Sequence changes in a minibinder against a SprT-like protein

The target was the SprT-like protein of Streptococcus agalactiae serotype III.

Target sequence: MDLVLSSQTDLTNYVKKVSIEDFGCQFLHTAHWNNRLRTTGGRFFPNDRHLDFNPKIYREFGIDIFRKIVRHELCHYHLYIQGKGYQHRDKAFKELLEKVDGLRYTPRVTAVKVNYHHYSCQSCGQVYRRRRRVNLRKFACGYCHGRLIESF

Starting binder sequence: DEEEVRRAARALLRAARESGISRDELIRILILFYFAANGEGGEEDEEFLEAYKDLVPPSVRDPAFLRRLIRYLAQ

This is the structural model for those sequences.
């Protein structure tokens, strides 16, 4: 990792490069490092059309992961500029993200649901997920020792 | 050890495929576990991490190991 992306100008120039190379479109706004992003890789701001990026992602995982995140945010940017559906759920976003090999942020809500049995504590409401059915005659809530029930 | 990372990556990819999870989705999931392991996670990530808890076994949750896994998978 070469450090060419340490300044805001270096970052913005990289995003412009990715936009041309991976999208064939110009990025006309600015990109900023935002140290306040905790687990989020980046963020698109519609009001002034700038992009924020999490420097921890770049430092810890390198340019290959970072480029995929830049592509993700550029999908929001370009679709917004074009007046199209630019949110994660929109068909145009999903299609563009796949086309440019951008990193997906949103997991499928039910991606592993078929493989899990769900339990909840009747007393405190604590939720448990297990791949195998739990013997409820033997096990109670680990938090409050209340009775567990199977829920859907 | 690089062979340990390769074995773990293959096992995670198999588990992800069985659950309909793509390689990129797996990378995203592992990144969140990485931040959680480093104390960076927040309440907004808790439901997401709980949903994938069984996909990402404790044996791979060491932050240094997760970093290596993520970089390996991104190649």
């Amino acid at each position: 990792m070469d450090l060419v992306l340490s300044s805001q100008t270096d970052l913005t120039n990289y995003v412009k490069k990715v936009s041309i190379e991976d999208f064939g479109c110009q990025f006309l706004h600015t990109a900023h490092w935002n140290n306040r992003l905790r687990t989020t890789g980046g963020r698109f701001f519609p009001n002034d059309r700038h992009l924020d990026f999490n420097p921890k992602i770049y430092r810890e995982f390198g340019i290959d992961i970072f480029r995929k995140i830049v592509r993700h945010e550029l999908c929001h940017y370009h679709l917004y500029i074009q007046g199209k559906g630019y949110q994660h759920r929109d068909k145009a976003f999903k299609e563009l993200l796949e086309k440019v090999d951008g990193l997906r942020y949103t997991p499928r809500v039910t991606a592993v649901k078929v493989n899990y049995h769900h339990y909840s504590c009747q007393s405190c409401g604590q939720v448990y997920r297990r791949r195998r059915r739990v013997n409820l005659r033997k096990f109670a809530c680990g938090y409050c020792h209340g009775r567990l029930i199977e829920s859907f | 050890d690089e062979e340990e990372v390769r074995r773990a990556a293959r096992a995670l990819l198999r588990a992800a495929r069985e659950s309909g999870i793509s390689r990129d989705e797996l990378i995203r999931i592992l990144i969140l576990f990485y931040f959680a392991a480093n104390g960076e996670g927040g309440e907004e990530d808790e439901e997401f991490l709980e949903a994938y808890k069984d996909l990402v076994p404790p044996s791979v949750r060491d932050p240094a190991f997760l970093r290596r896994l993520i970089r390996y998978l991104a190649q």

All structures and outcomes described here were predicted, and none was measured.

For the Ala51Gln variant, changed in the binder's third helix, the predicted strength of binding stayed about the same. Alanine had only grazed target Val112, whereas glutamine lay against target Thr110 and hydrogen-bonded to it. Contacts elsewhere were both gained and lost, and the new bond brought no net benefit. The starting design remained the incumbent, the best design so far.

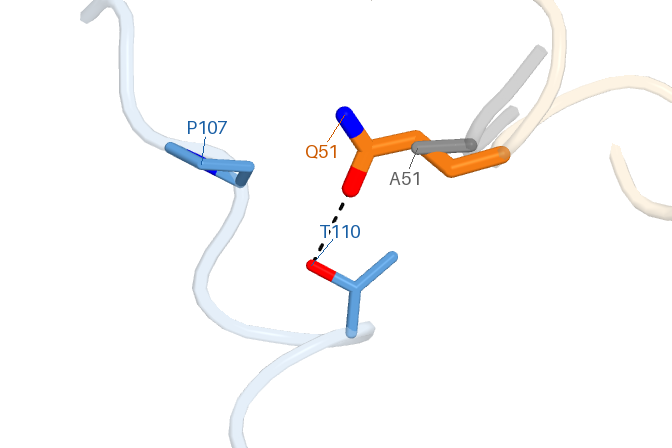
Ala51Gln with target Pro107 and Thr110, showing the old side chain in gray, the new one in orange and target residues in blue. Throughout, dashed lines are the polar contacts of just the one model drawn; the description keeps to bonds found in a majority of the models.

The form combining Ser19Tyr, Phe35Gln and Arg67Gln was predicted to perform worse than the incumbent. In helix 2, binder Phe35 had rested on target Thr39, Lys56 and Ile57. In helix 4, binder Arg67 had formed a salt bridge with target Glu60 and touched Phe61, while binder Ser19 in helix 1 had scarcely reached the target. The variant could not be placed reliably. Loss of the aromatic packing or the charge pair was a plausible cause, but no change was isolated.

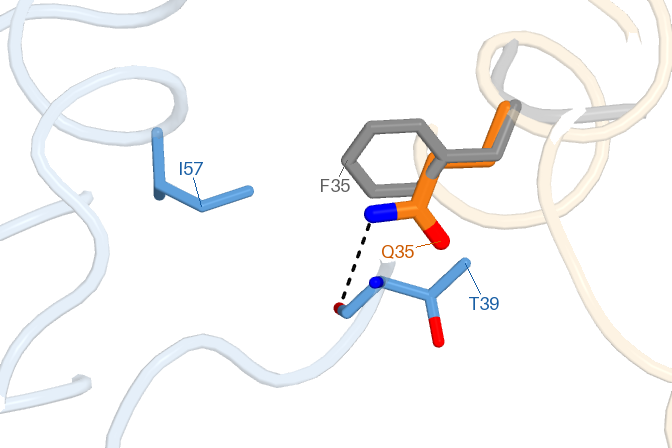
Phe35Gln with target Thr39 and Ile57, the old binder overlaid on the new pose.

All told, the Ile70Ala variant bound more strongly in the prediction and became the incumbent. Isoleucine in helix 4 had contacted target Phe61 and Ile65, while alanine touched only Phe61. Binder Arg71 also lost its hydrogen bond to the backbone of target Glu60. These losses did not explain the gain, although a smaller side chain may have let the binder and target helices meet with less crowding.

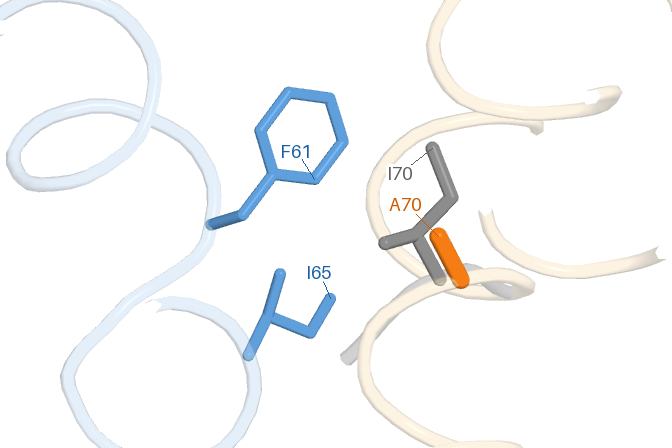
Ile70Ala with target Phe61 and Ile65, the old binder overlaid on the new pose.

The variant carrying Asp24Asn and Ala74Val was a better predicted binder than the incumbent, and both changes were kept. Binder Asp24 in helix 2 had paired with target Lys68 but sat close to the like charge of target Asp101. Neutral asparagine hydrogen-bonded to both and to the backbone of target Gly102. In helix 4, valine extended alanine's contact with target Ile65 to Asp64 and Lys68. Relief of repulsion, fuller packing or both could have produced the gain.

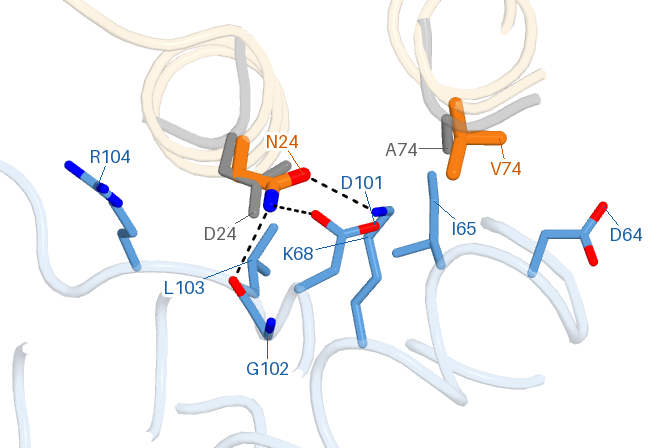
Asp24Asn and Ala74Val with target Asp64, Ile65, Lys68 and Asp101 through Arg104.

The computed effect of Arg67Asn on binding was neutral, and the incumbent stood. Asparagine gave up the salt bridge to target Glu60 but still hydrogen-bonded to that residue's backbone and touched target Phe61. This suggested that the charge pair was dispensable while those contacts survived.

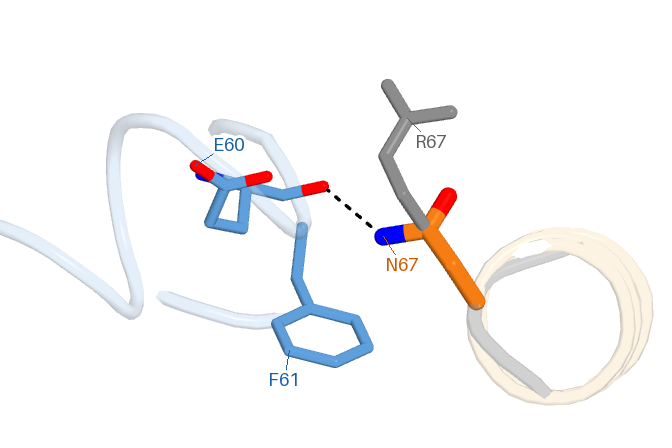
Arg67Asn with target Glu60 and Phe61, the old binder overlaid on the new pose.

Ile27Trp and Phe48Asp, when placed in the incumbent, shifted predicted binding very unfavorably. Binder Ile27 in helix 2 had nestled against target Ile65 and Leu103, while binder Phe48 in helix 3 had no consistent contact in the incumbent. No dependable pose emerged for the variant. Tryptophan may have been too bulky for that hydrophobic site, or replacing an aromatic ring with a charge may have disturbed helix 3.

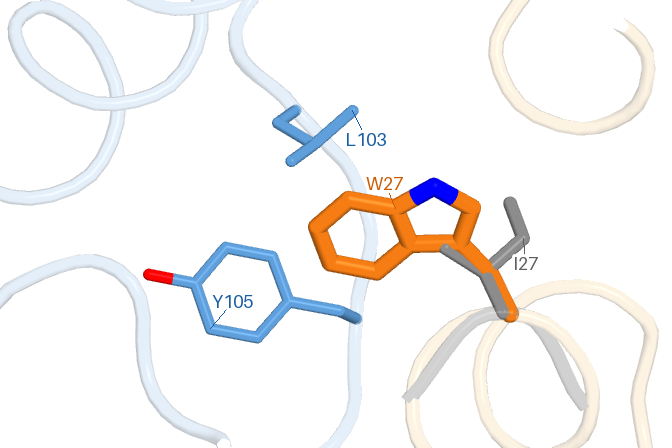
Ile27Trp with target Leu103 and Tyr105, the old binder overlaid on the new pose.

For the variant with Glu25Arg, Gly42Asp and Ala51Lys, the predicted strength of binding fell. Binder Glu25 in helix 2 had lain against target Arg104 and Pro107. Arginine hydrogen-bonded to target Thr106 but brought a positive charge close to Arg104. Binder Asp42, in a loop, pressed on target Arg38, which glycine had only brushed, and binder Lys51 made no lasting contact. The pose moved, and the loop's backbone hydrogen bonds to target Arg38 disappeared. Either repulsion or the disturbed loop could have been responsible.

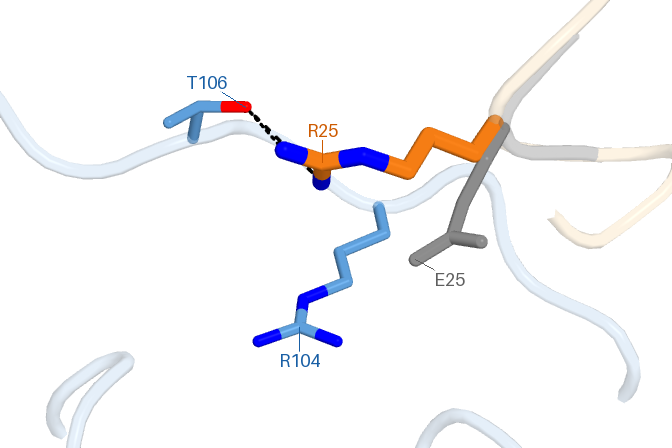
Glu25Arg with target Arg104 and Thr106, the old binder overlaid on the new pose.

The form combining Glu25Asp, Arg28Gln and Ala51Gln was predicted to perform far better than the incumbent, and replaced it. In a shifted pose, binder Asp25 formed a salt bridge with target Arg104. Binder Arg28, also in helix 2, had hydrogen-bonded to the backbone of target Thr39 and touched Leu103, whereas glutamine lay against target Tyr105. Binder Gln51 had no consistent contact and had been neutral alone in the starting design. The helix 2 changes therefore seemed the likelier source, perhaps by pairing an acid with target Arg104 while removing a nearby positive charge.

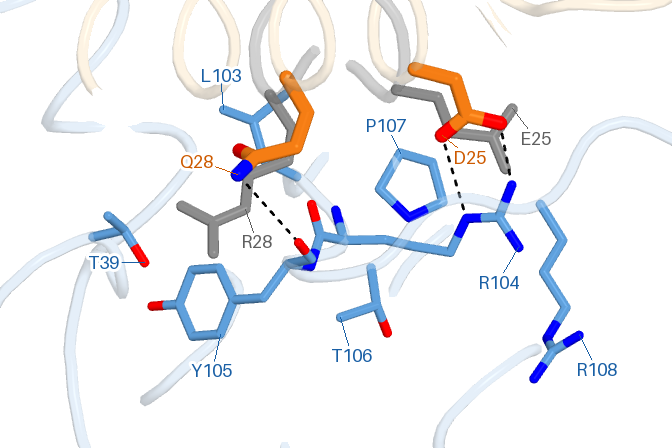
Arg28Gln and Glu25Asp with target Thr39 and Leu103 through Arg108.

All told, the variant with Ala11Met, Ser19Arg and Ile21Val was predicted to bind much as the incumbent did, and was not kept. None of the original residues, in helix 1 and the following loop, had engaged the target consistently. Methionine reached target Gly142 and Tyr143, arginine approached the like charge of target Arg129, and valine found no regular partner. These effects may have been small or may have cancelled.

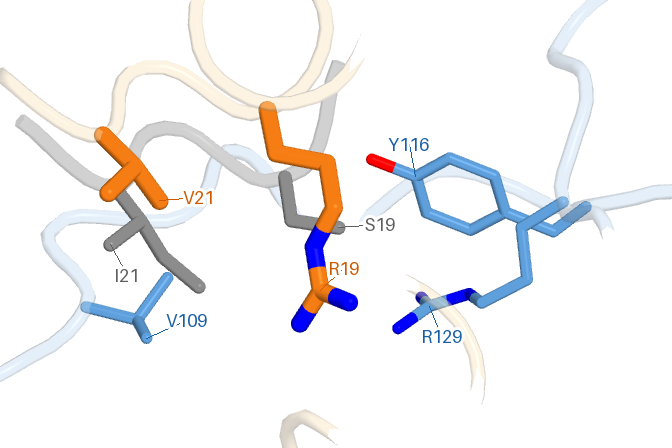
Ser19Arg and Ile21Val with target Val109, Tyr116 and Arg129.

The variant carrying Arg7Ile, Arg71Val and Gln75Arg was about as good a predicted binder as the incumbent, which stayed. Binder positions 7 and 75, toward opposite ends of the chain, held no lasting target contact before or after. In helix 4, valine preserved arginine's packing against target Phe61 but lost the hydrogen bond to its backbone. As the pose moved, binder Arg67 lost its bonds to target Glu60, possibly offset by new salt bridges from binder Glu43 and Glu44 to target Arg131.

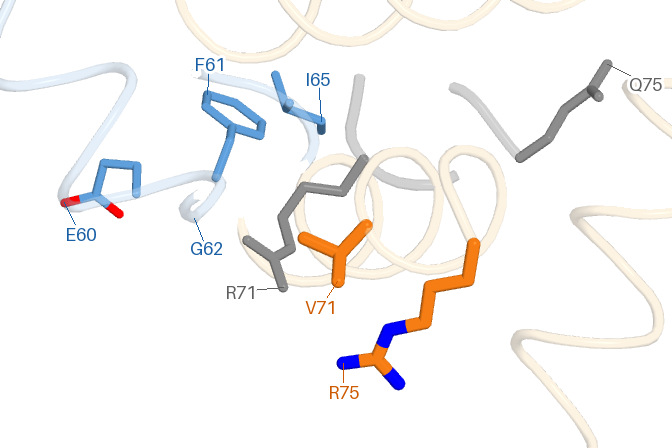
Arg71Val and Gln75Arg with target Glu60, Phe61, Gly62 and Ile65.

The modelled effect of Ile31Val with Asp54Val was neutral, and neither change was retained. Binder Val31 in helix 2 reached target Phe61 as isoleucine had, so the site appeared to tolerate a slightly smaller branched side chain. Binder position 54 in helix 3 had no stable target partner with either residue.

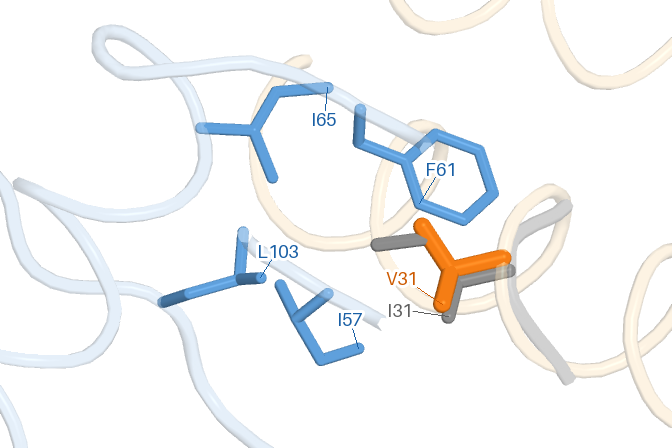
Ile31Val with target Ile57, Phe61, Ile65 and Leu103.

Asn24Gln, Tyr34Asn and Pro57Ala, when placed in the incumbent, caused a large unfavorable shift in predicted binding. Glutamine still hydrogen-bonded to target Lys68 and Asp101 but no longer touched Leu103. Binder Tyr34 in helix 2 had hydrogen-bonded to target Glu60 and covered both Glu60 and Phe61, whereas the shorter asparagine kept only the Phe61 contact. Binder loop position 57 had no regular contact in either form. The pose also moved. Loss of the tyrosine's reach was a likely contributor, though it was not tested alone.

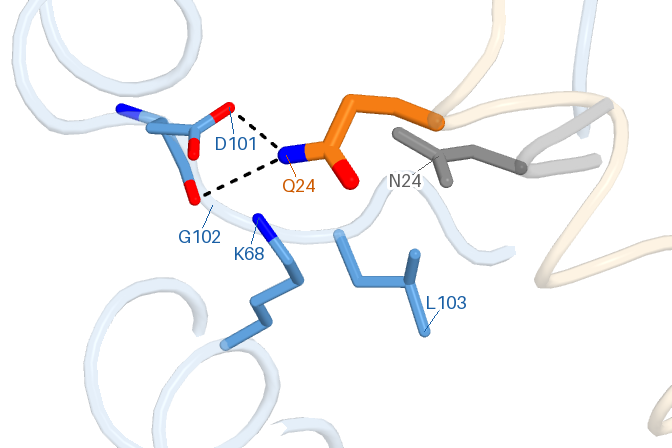
Asn24Gln with target Lys68, Asp101, Gly102 and Leu103.

For the Ala70Leu variant, the computed strength of binding declined. Leucine added target Ile65 to alanine's contact with Phe61, but hydrogen bonds from binder Glu40 to target Arg38 and from binder Arg67 to the target Glu60 backbone were lost. Both leucine and isoleucine had thus touched more of the target and fared worse than alanine, supporting the inference that space here was limited.

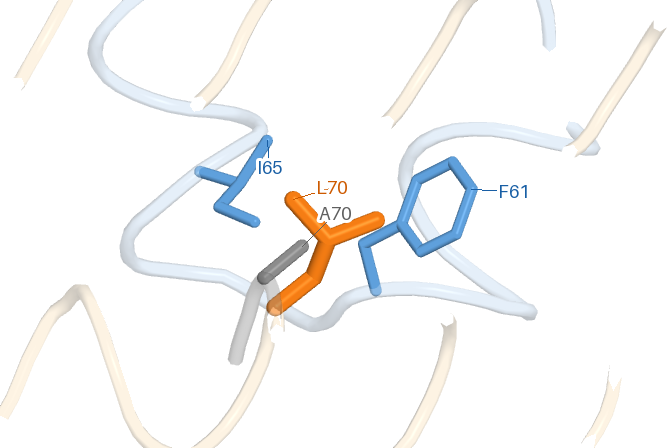
Ala70Leu with target Phe61 and Ile65.

The form combining Asp62Ser, Pro63Ala and Phe65Met was predicted to perform better than the incumbent, and took its place. These binder positions, at the start of helix 4 and in the loop before it, made no sustained target contact before or after. The contacts did not explain the gain, although an effect on the binder's own fold was possible.

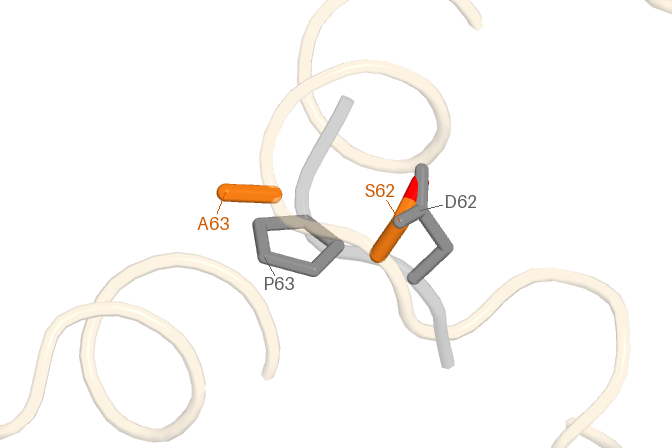
Asp62Ser and Pro63Ala, with no target residue close enough to be drawn.

All told, the Gly41Ala variant was predicted to bind about as well as the incumbent, and was not adopted. Glycine in this binder loop had skimmed target Thr39, and alanine only lightly met Arg38 and Thr39. The pose shifted, with binder Leu32 gaining contact with target Pro107 as binder Asp25 and Phe48 lost it, an exchange that appeared to bring no advantage.

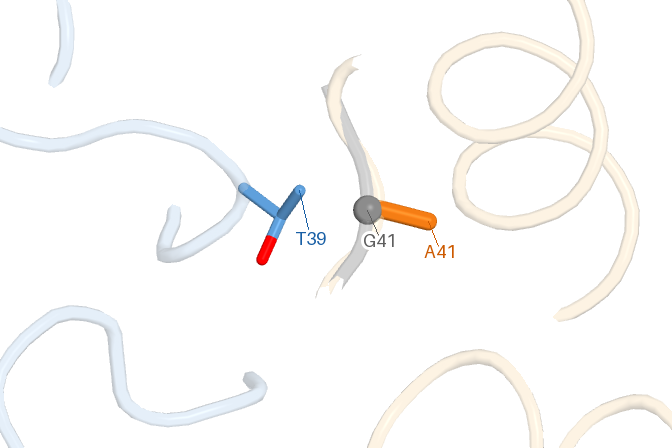
Gly41Ala with target Thr39, the old binder overlaid on the new pose.

The best design overall carried Asp24Asn, Glu25Asp, Arg28Gln, Ala51Gln, Asp62Ser, Pro63Ala, Phe65Met, Ile70Ala and Ala74Val. It was predicted to bind far better than the starting design, with a confidently modelled interface.

Final binder sequence: DEEEVRRAARALLRAARESGISRNDLIQILILFYFAANGEGGEEDEEFLEQYKDLVPPSVRSAAMLRRLARYLVQ

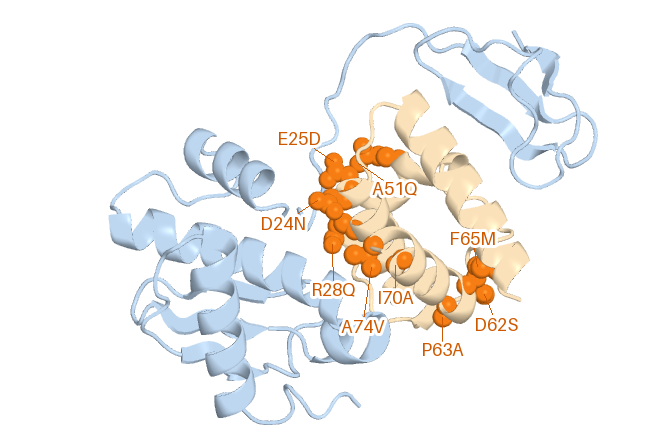
The whole final complex, with the target in pale blue, the binder in pale orange and side chains that differ from the start as orange spheres.

The predictions favored an interface carried mainly by binder helices 2 and 4. At its hydrophobic center, target Ile57, Phe61, Ile65 and Leu103 were met by binder Ile27, isoleucine or valine at 31, the aromatic Tyr34 and Phe35, a small alanine at 70 and valine at 74. At the polar edge, they favored a neutral asparagine at binder position 24 between target Lys68 and Asp101, aspartate at 25 facing target Arg104, and glutamine at 28 against target Tyr105. Binder positions 67 and 71 tolerated replacements that kept contact with target Phe61.

The clearest thing to avoid was a large aliphatic side chain at binder position 70, which was tested alone. With less certainty, because the changes came in groups, the predictions also disfavored great bulk at 27, an acid at 48, a positive charge at 25 and loss of the aromatic rings at 34 or 35. Overall, they favored side chains matched to the target in size and charge over those that simply touched more of it.